Mutational analysis of a minibinder against a Halorubraceae site-specific integrase

The target was a site-specific integrase from Halorubraceae, possibly a single domain of it.

Target sequence: MELEPIDPETALELYIAEKEMELSKSTLRSHRSRLGHFIRWCDERDITNLNELTGRKLQEFRLWRRNDGDLCKVSVKTQIDTLRVFIRWLGPSTL

Starting binder sequence: SKLIEEAIEALNDDYAEYYELAKEEMNDEKQIKILTEFYKKLSSLIESGNFSEDAFLKVFEEVSEETSDKEFRAFLKDMLNEFLDFLKDILQ

The predicted pose of the binder on its target:
């Protein structure tokens, strides 16, 4: 797995800056909120570089996020879909 | 004001997204009506210059009493929480 070594907060700000020219204000606002919860989870799990992510850790995030926010099923799906877009942007095709 | 306009724009965008999600995933006329009522009450608070989280939570509690569906209550709360995340960003 060959994600670049980048800290989660820096990666998010680069993602937002790059997508600002492609996505509507509404979509960026939603992505920032949803990805912010992922960044918070990374901090709680001491994930300091995104090259530490695995499919197993992403499943752990899914379970954590559902309980953390007491989210409805539709919202959990939306959170994960947004995270997949972000991870795809980082580069790996297998996560 | 500029802040009120920005907050209303954000709320309108959240409502549009959640309306489509509710229509696609729930397709329940009563629930969509409650969602729209929730949006209108939040919008009215913002238009009057009220950005109080306590006021928004009271509106959430009021509309939540119109349904016993826990998943739908969580859905309404999720929309509010995304909106509150944005408000924290623009109020600092």
């Amino acid at each position: 797995m060959e994600l670049e070594p980048i800290d989660p907060e820096t990666a998010l700000e680069l993602y937002i800056a790059e997508k600002e020219m492609e996505l509507s204000k509404s979509t960026l606002r939603s992505h920032r909120s949803r990805l912010g919860h992922f960044i918070r989870w990374c901090d709680e799990r001491d994930i300091t570089n995104l090259n530490e992510l695995t499919g197993r850790k992403l499943q752990e995030f899914r379970l954590w996020r559902r309980n953390d926010g007491d989210l409805c099923k539709v919202s959990v799906k939306t959170q994960i879909d947004t995270l997949r877009v972000f991870i795809r942007w980082l580069g790996p095709s297998t996560l | 004001s500029k802040l009120i306009e920005e907050a209303i724009e954000a709320l309108n965008d959240d409502y549009a997204e959640y309306y489509e999600l509710a229509k696609e995933e729930m397709n329940d006329e009563k629930q969509i009506k409650i969602l729209t009522e929730f949006y209108k009450k939040l919008s009215s608070l913002i238009e009057s210059g009220n950005f109080s989280e306590d006021a928004f939570l009271k509106v959430f509690e009021e509309v939540s009493e119109e349904t016993s569906d826990k998943e739908f209550r969580a859905f309404l709360k999720d929309m509010l929480n995304e909106f509150l995340d944005f408000l924290k960003d623009i109020l600092q």

All structures and binding effects reported here were computed, not measured.

For this binder, Lys77Arg was predicted to help binding. Lys77 had hydrogen-bonded to the backbone of target Gly69, whereas arginine reached the backbone of target Asp70 and formed a salt bridge with its carboxylate. Binder Glu25 also gained a salt bridge with the target's own Lys77. The contacts did not establish whether either charge pair caused the gain. This variant became the reference.

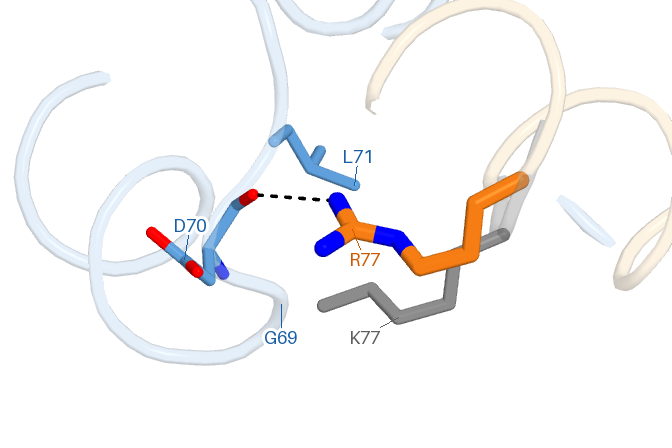
Binder Lys77Arg beside target Gly69, Asp70 and Leu71, with the old side chain in gray, the new one in orange and target residues in blue. The close-ups each come from a single predicted structure, whose polar contacts are dashed; only those that persist from model to model count as bonds in the text.

Swapping in Glu9Asp + Glu17Asp + Met26Phe + Ala74His gave a much stronger binder in the prediction. His74 kept alanine's contact with target Cys72, added packing on Asp70 and hydrogen-bonded to its backbone. Phe26 packed against target Val74, which methionine had only grazed. Asp17 preserved the salt bridge to target Arg34, and Asp9 brushed target Ser26. Fuller coverage of the target's 70–74 stretch was a plausible cause, although no mutation was isolated. All four were carried into the new reference.

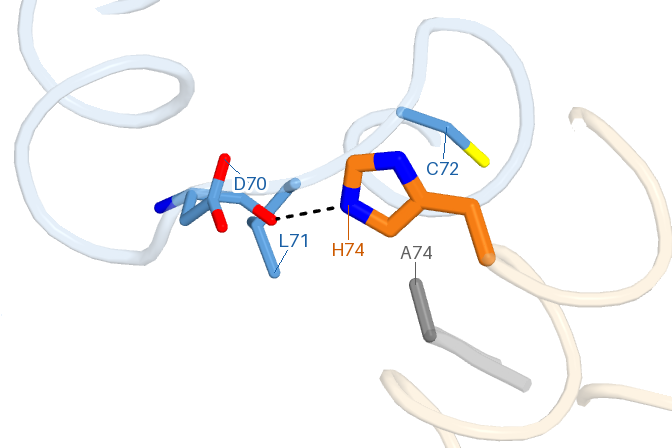
Binder Ala74His with target Asp70, Leu71 and Cys72.

With Phe26Leu + Phe75Thr + Arg77Lys + Glu82Trp, the modelled complex was far less stable. No reliable binding geometry emerged. In the reference, both phenylalanines covered target Val74, while Arg77 and Glu82 paired with target Asp70 and Arg34. Removing two aromatic rings and an acidic partner together may have stripped away too much support. The reference was kept.

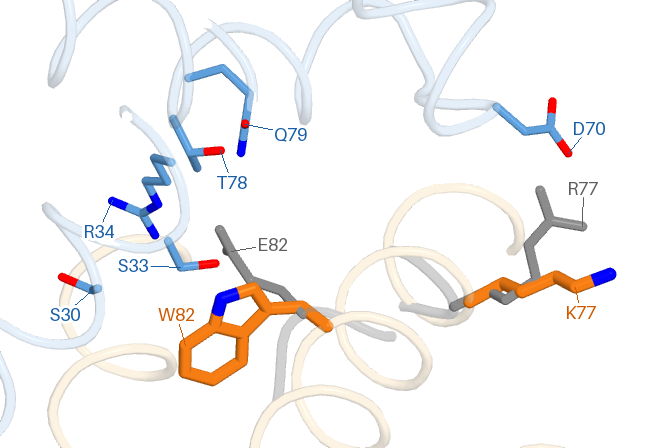
Binder Glu82Trp and Arg77Lys, overlaid on the reference pose, with target Ser30, Arg34, Asp70 and Gln79.

Asp14Leu + Phe86Leu rendered the binder more potent in predicted binding. Phe86, on helix 4, had lain against target Arg29, Ser30 and Ser33, and leucine retained only Arg29. Position 14, on helix 1, was marginally in contact with target Arg34 before and after. The contacts thus offered no clear explanation for the gain. Both leucines entered the reference.

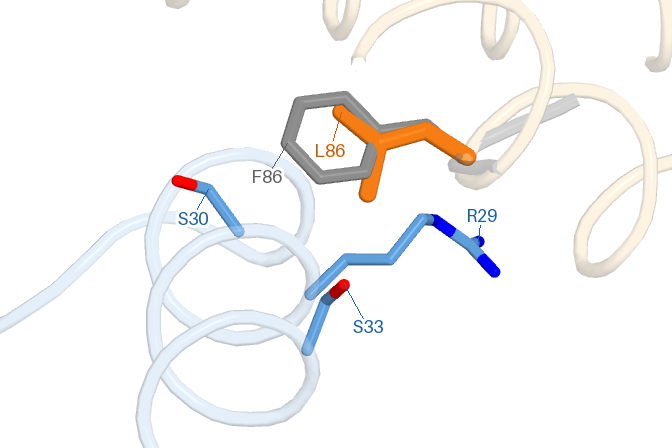
Binder Phe86Leu with target Arg29, Ser30 and Ser33.

As for Asp13Leu + His74Phe + Glu82Tyr + Asp89Trp, this variant was expected to bind far more loosely. It could not be placed on the target with confidence. Asp13 had hydrogen-bonded to target Ser26 and Thr27, His74 to the Asp70 backbone, and Glu82 and Asp89 had paired with target Arg34 and Arg29. The largely nonpolar replacements probably served these polar partners poorly, and none was retained.

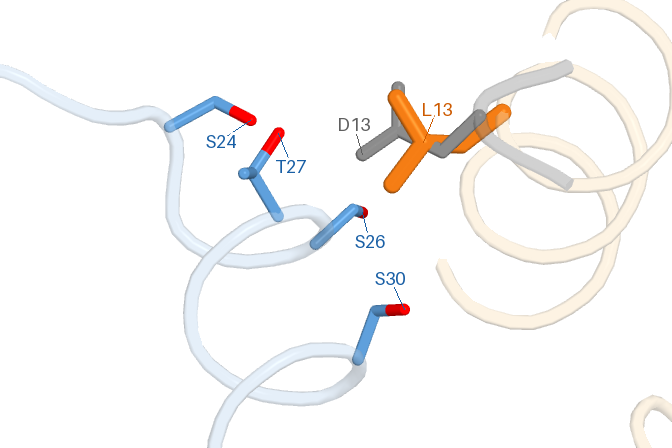
Binder Asp13Leu with target Ser24, Ser26 and Thr27.

The combination Asp13Tyr + Leu14Gln + Tyr18Gln + Ile90Gln was predicted to hinder binding severely. Tyr13 packed on target Ser26, Thr27 and Ser30 but made none of aspartate's hydrogen bonds. Gln18 replaced packing on target Thr78 with a hydrogen bond, Gln14 had no lasting contact, and Gln90 stayed on target Arg29. The salt bridges from binder Glu25 and Asp89 also disappeared. The result was consistent with a need for a small hydrogen-bond acceptor at 13, without proving it. The reference stood.

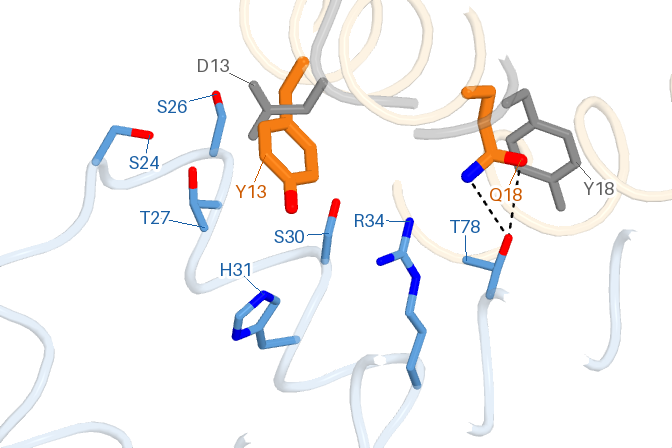
Binder Asp13Tyr and Tyr18Gln with target Ser26, Thr27, Ser30 and Thr78.

Introducing Asp9Glu + Ala10Thr + Tyr15Phe + Asp69Ser left predicted binding about level with the reference. Positions 9 and 10 only skimmed target Ser26, with Thr10 also brushing Arg29, while 15 and 69 made no steady contact in either form. Their peripheral location probably accounted for the tolerance. The mutations were not adopted.

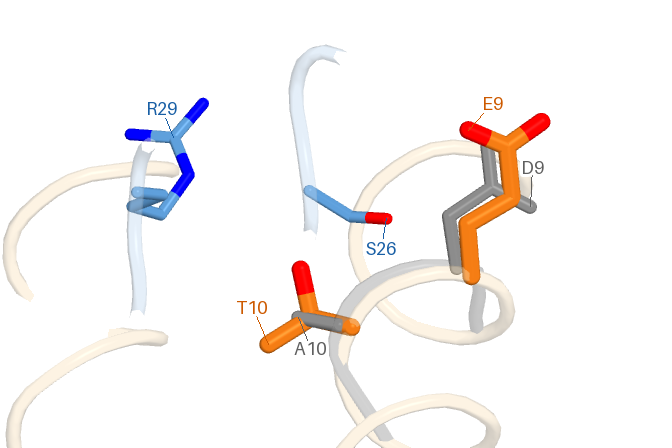
Binder Ala10Thr and Asp9Glu with target Ser26 and Arg29.

When the binder acquired Glu6Asp + His74Tyr + Phe75Trp + Ile90Val, the computed complex became much less stable. The shorter Asp6 lost glutamate's salt bridges to target Lys25 and Arg29. Tyr74, Trp75 and Val90 kept their predecessors' partners, and Tyr74 even added a hydrogen bond to target Asp70. However, binder Tyr18 lost its packing on target Thr78, and Leu21 and Glu25 lost contact with target Lys77. Either the shorter acid or a disturbance of helix 1 by the larger rings could have contributed. The variant was discarded.

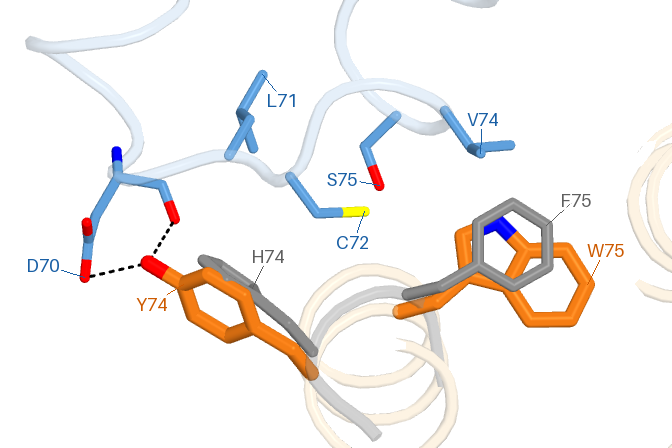
Binder His74Tyr and Phe75Trp with target Asp70, Cys72 and Val74.

Arg77Leu made the binder neither more nor less potent in the model. Leucine gave up the salt bridge to target Asp70 and found no other partner. That bridge therefore appeared dispensable in this background, and the earlier advantage of arginine over lysine could not be assigned simply to charge pairing. Arg77 remained in the reference.

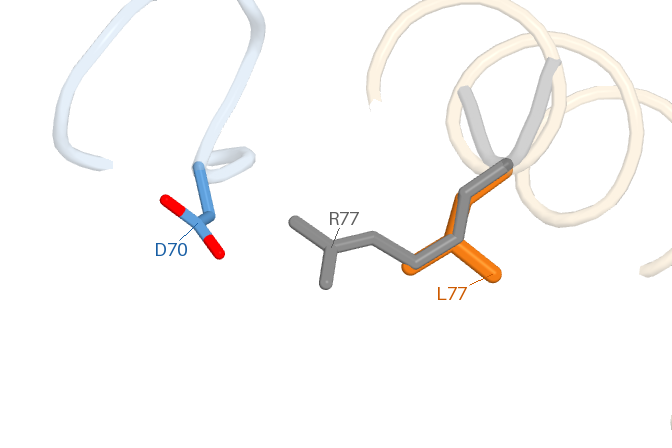
Binder Arg77Leu with target Asp70.

In the case of Leu21Ala + Glu25Ser + Lys30Glu + Ser48Ala, binding was predicted to be about as tight as before. Ala21 largely lost leucine's packing on target Val74 and Lys77, and Ser25 stayed against Val74 without the salt bridge to Lys77. Positions 30 and 48, on helix 2, lay outside the interface. Binder Phe26 and Phe75 may have covered Val74 well enough to absorb the losses. The reference was unchanged.

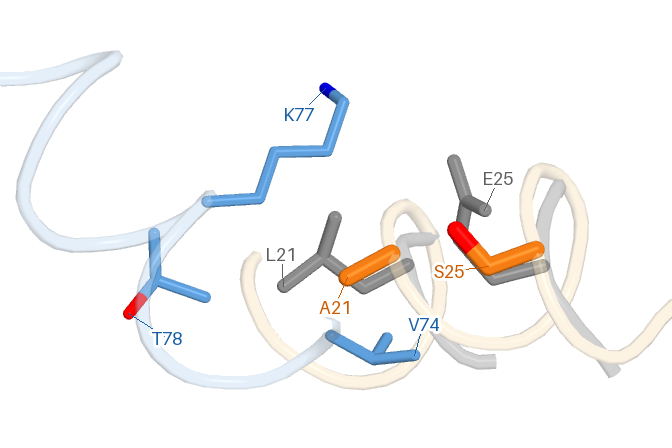
Binder Leu21Ala and Glu25Ser with target Val74, Lys77 and Thr78.

For this binder, Asp78Ile + Leu86Trp was computed to impair binding greatly. The model gave no trustworthy pose. Asp78 had packed on target Leu71 and Ser75 and hydrogen-bonded to Ser75 and the Cys72 backbone, bonds that an isoleucine side chain cannot make. Tryptophan also added bulk where Leu86 had met target Arg29. Either change could have been responsible, and both were dropped.

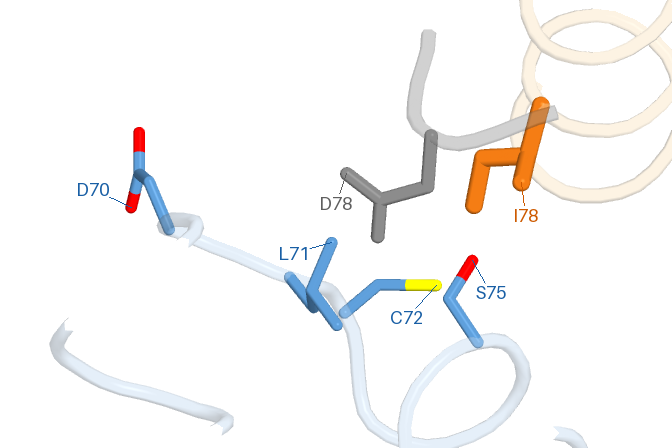
Binder Asp78Ile with target Leu71, Cys72 and Ser75.

Substituting Asp9Glu + Ala10Leu + Phe75Tyr + Glu82Asp produced a far weaker predicted binder. Leu10 gained packing on target Ser26 and Arg29, Tyr75 extended its contacts to target Ser75, and Glu9 remained peripheral. Asp82, one methylene shorter than glutamate, no longer bridged to target Arg34, and binder Asp89 lost its bridge to Arg29. The added packing may have failed to offset these losses, or may itself have crowded the site. The reference was retained.

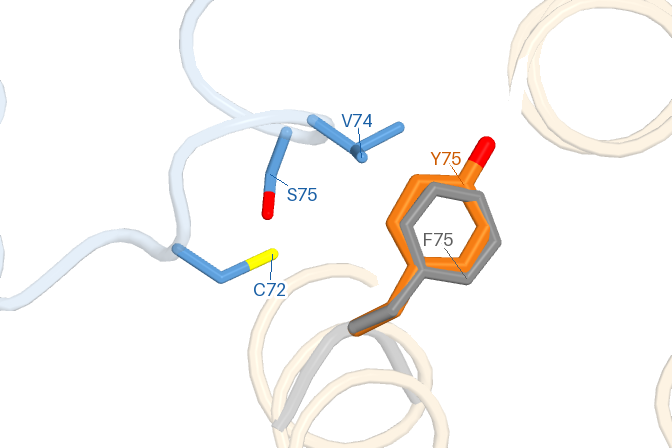
Binder Phe75Tyr with target Cys72, Val74 and Ser75.

Once the binder carried Glu6Gln + Leu14Gln + Asp78Phe + Glu82Ser, the complex was expected to be far less stable. Its arrangement was too uncertain to assign contacts. Leu14 had contributed little directly, but the other mutations removed the acids that paired with target Lys25, Arg29 and Arg34 or hydrogen-bonded to Cys72 and Ser75. Their joint loss was the likeliest explanation, and the variant was set aside.

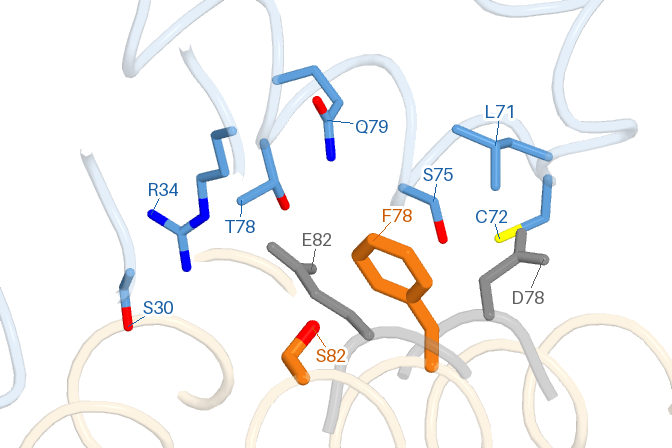
Binder Asp78Phe and Glu82Ser with target Arg34, Leu71, Cys72 and Ser75.

Asp17Tyr + Leu21Glu + Asp78Met + Leu86Trp rendered the modelled binder much less potent. The binder shifted on the target. Tyr17 exchanged the salt bridge to target Arg34 for packing on Val74, Lys77 and Thr78 and a hydrogen bond to Asp81, while Glu21 kept only Val74. Met78 packed on target Leu71 and Cys72 without aspartate's hydrogen bonds, and Trp86 spread over target Ser26, Arg29 and Ser30. The new contacts apparently did not replace the polar bonds that had positioned the helices. None of these mutations was carried forward.

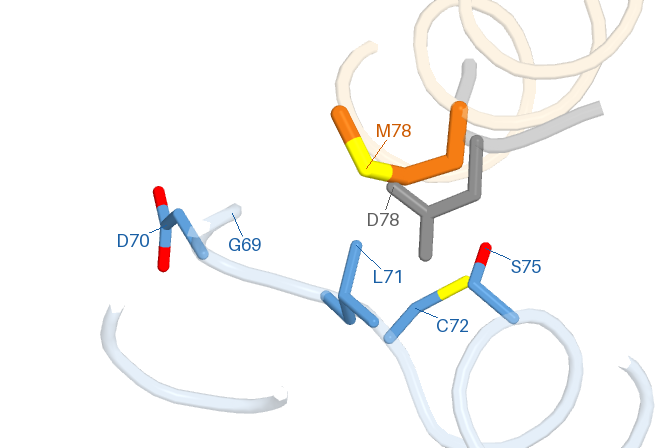
Binder Asp78Met with target Leu71, Cys72 and Ser75.

Turning to Leu14Ile, the variant was predicted to bind much like the reference. Isoleucine lightly touched target Ser30 as well as Arg34, and binder Asp13 and Glu82 gained hydrogen bonds to target Ser30 and Gln79. The two similar aliphatic side chains seemed interchangeable at this edge position. Leu14 was kept.

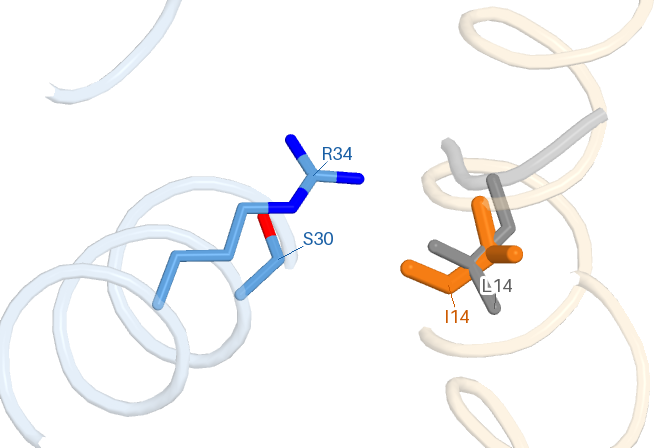
Binder Leu14Ile with target Ser30 and Arg34.

The set Asp17Glu + His74Ser + Arg77Lys + Leu86Asp was predicted to hinder binding. Ser74 lost histidine's backbone hydrogen bond and most of its packing on target Asp70 and Cys72, and binder Lys77 did not maintain arginine's bridge to Asp70. Glu17 still paired with target Arg34, while Asp86 lay against Arg29 without a salt bridge. Since Arg77Leu had been neutral, the lost histidine contacts seemed a likelier cause than the lost bridge, though none of the changes was isolated. The reference stayed in place.

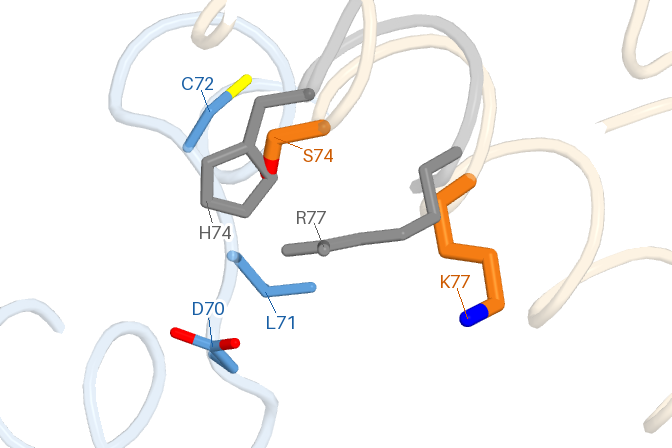
Binder His74Ser and Arg77Lys with target Asp70, Leu71 and Cys72.

Swapping in Asp17Glu + Glu25Pro left computed binding essentially unchanged. Glu17 kept the salt bridge to target Arg34. Pro25 packed on target Val74 but could not pair with Lys77, again suggesting that this bridge mattered little. The variant did not replace the reference.

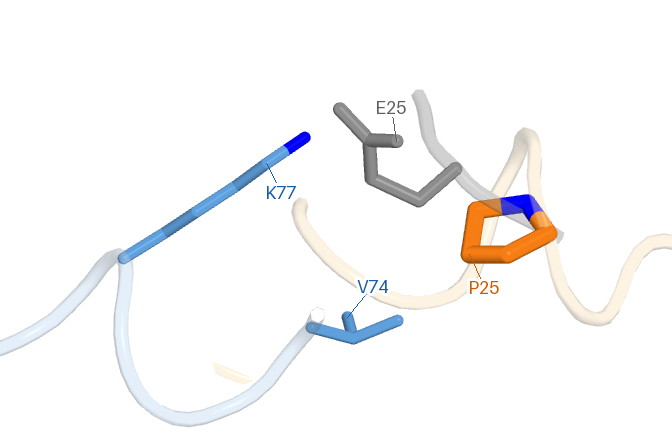
Binder Glu25Pro with target Val74 and Lys77.

The best design overall carried Glu9Asp + Asp14Leu + Glu17Asp + Met26Phe + Ala74His + Lys77Arg + Phe86Leu. It had a confidently modelled interface and was predicted to bind far better than the starting binder.

Final binder sequence: SKLIEEAIDALNDLYADYYELAKEEFNDEKQIKILTEFYKKLSSLIESGNFSEDAFLKVFEEVSEETSDKEFRHFLRDMLNEFLDLLKDILQ

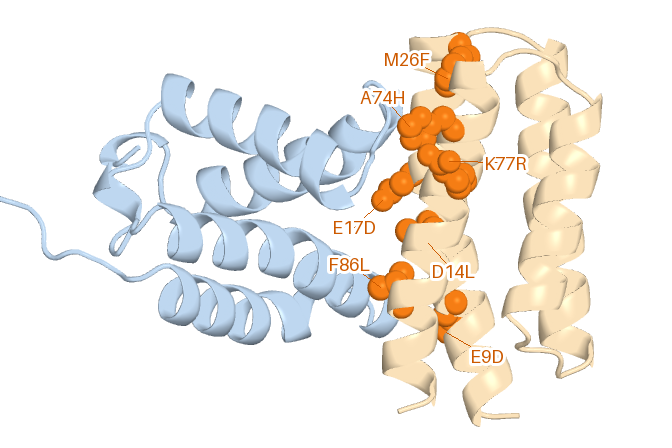
The final complex, with the target in pale blue, the binder in pale orange and side chains that differ from the start as orange spheres.

The predictions favored a binder whose helices 1 and 4 engaged two regions of the target, although most evidence came from combined mutations. Along the basic helix bearing target Lys25, Arg29 and Arg34, they favored acids of suitable reach: glutamate at binder positions 6 and 82, aspartate at 89 and either acid at 17. Asp13 supplied hydrogen bonds to target Ser26 and Thr27, and leucines suited 14 and 86, with isoleucine equivalent at 14. Around target residues 70–75, the preferred arrangement was Asp78 for hydrogen bonds to Cys72 and Ser75, His74 against Asp70 and Cys72, and phenylalanines at 26 and 75 over Val74.

Binder positions 9, 15, 21, 25, 30, 48 and 69 tolerated change, and leucine matched arginine at 77. The predictions disfavored variants that put hydrophobic or aromatic residues in place of Asp13 or Asp78, shortened or neutralized Glu6 or Glu82, enlarged the rings at 74 or 75, or placed tryptophan at 86. Extra packing did not rescue variants that had given up the central polar contacts.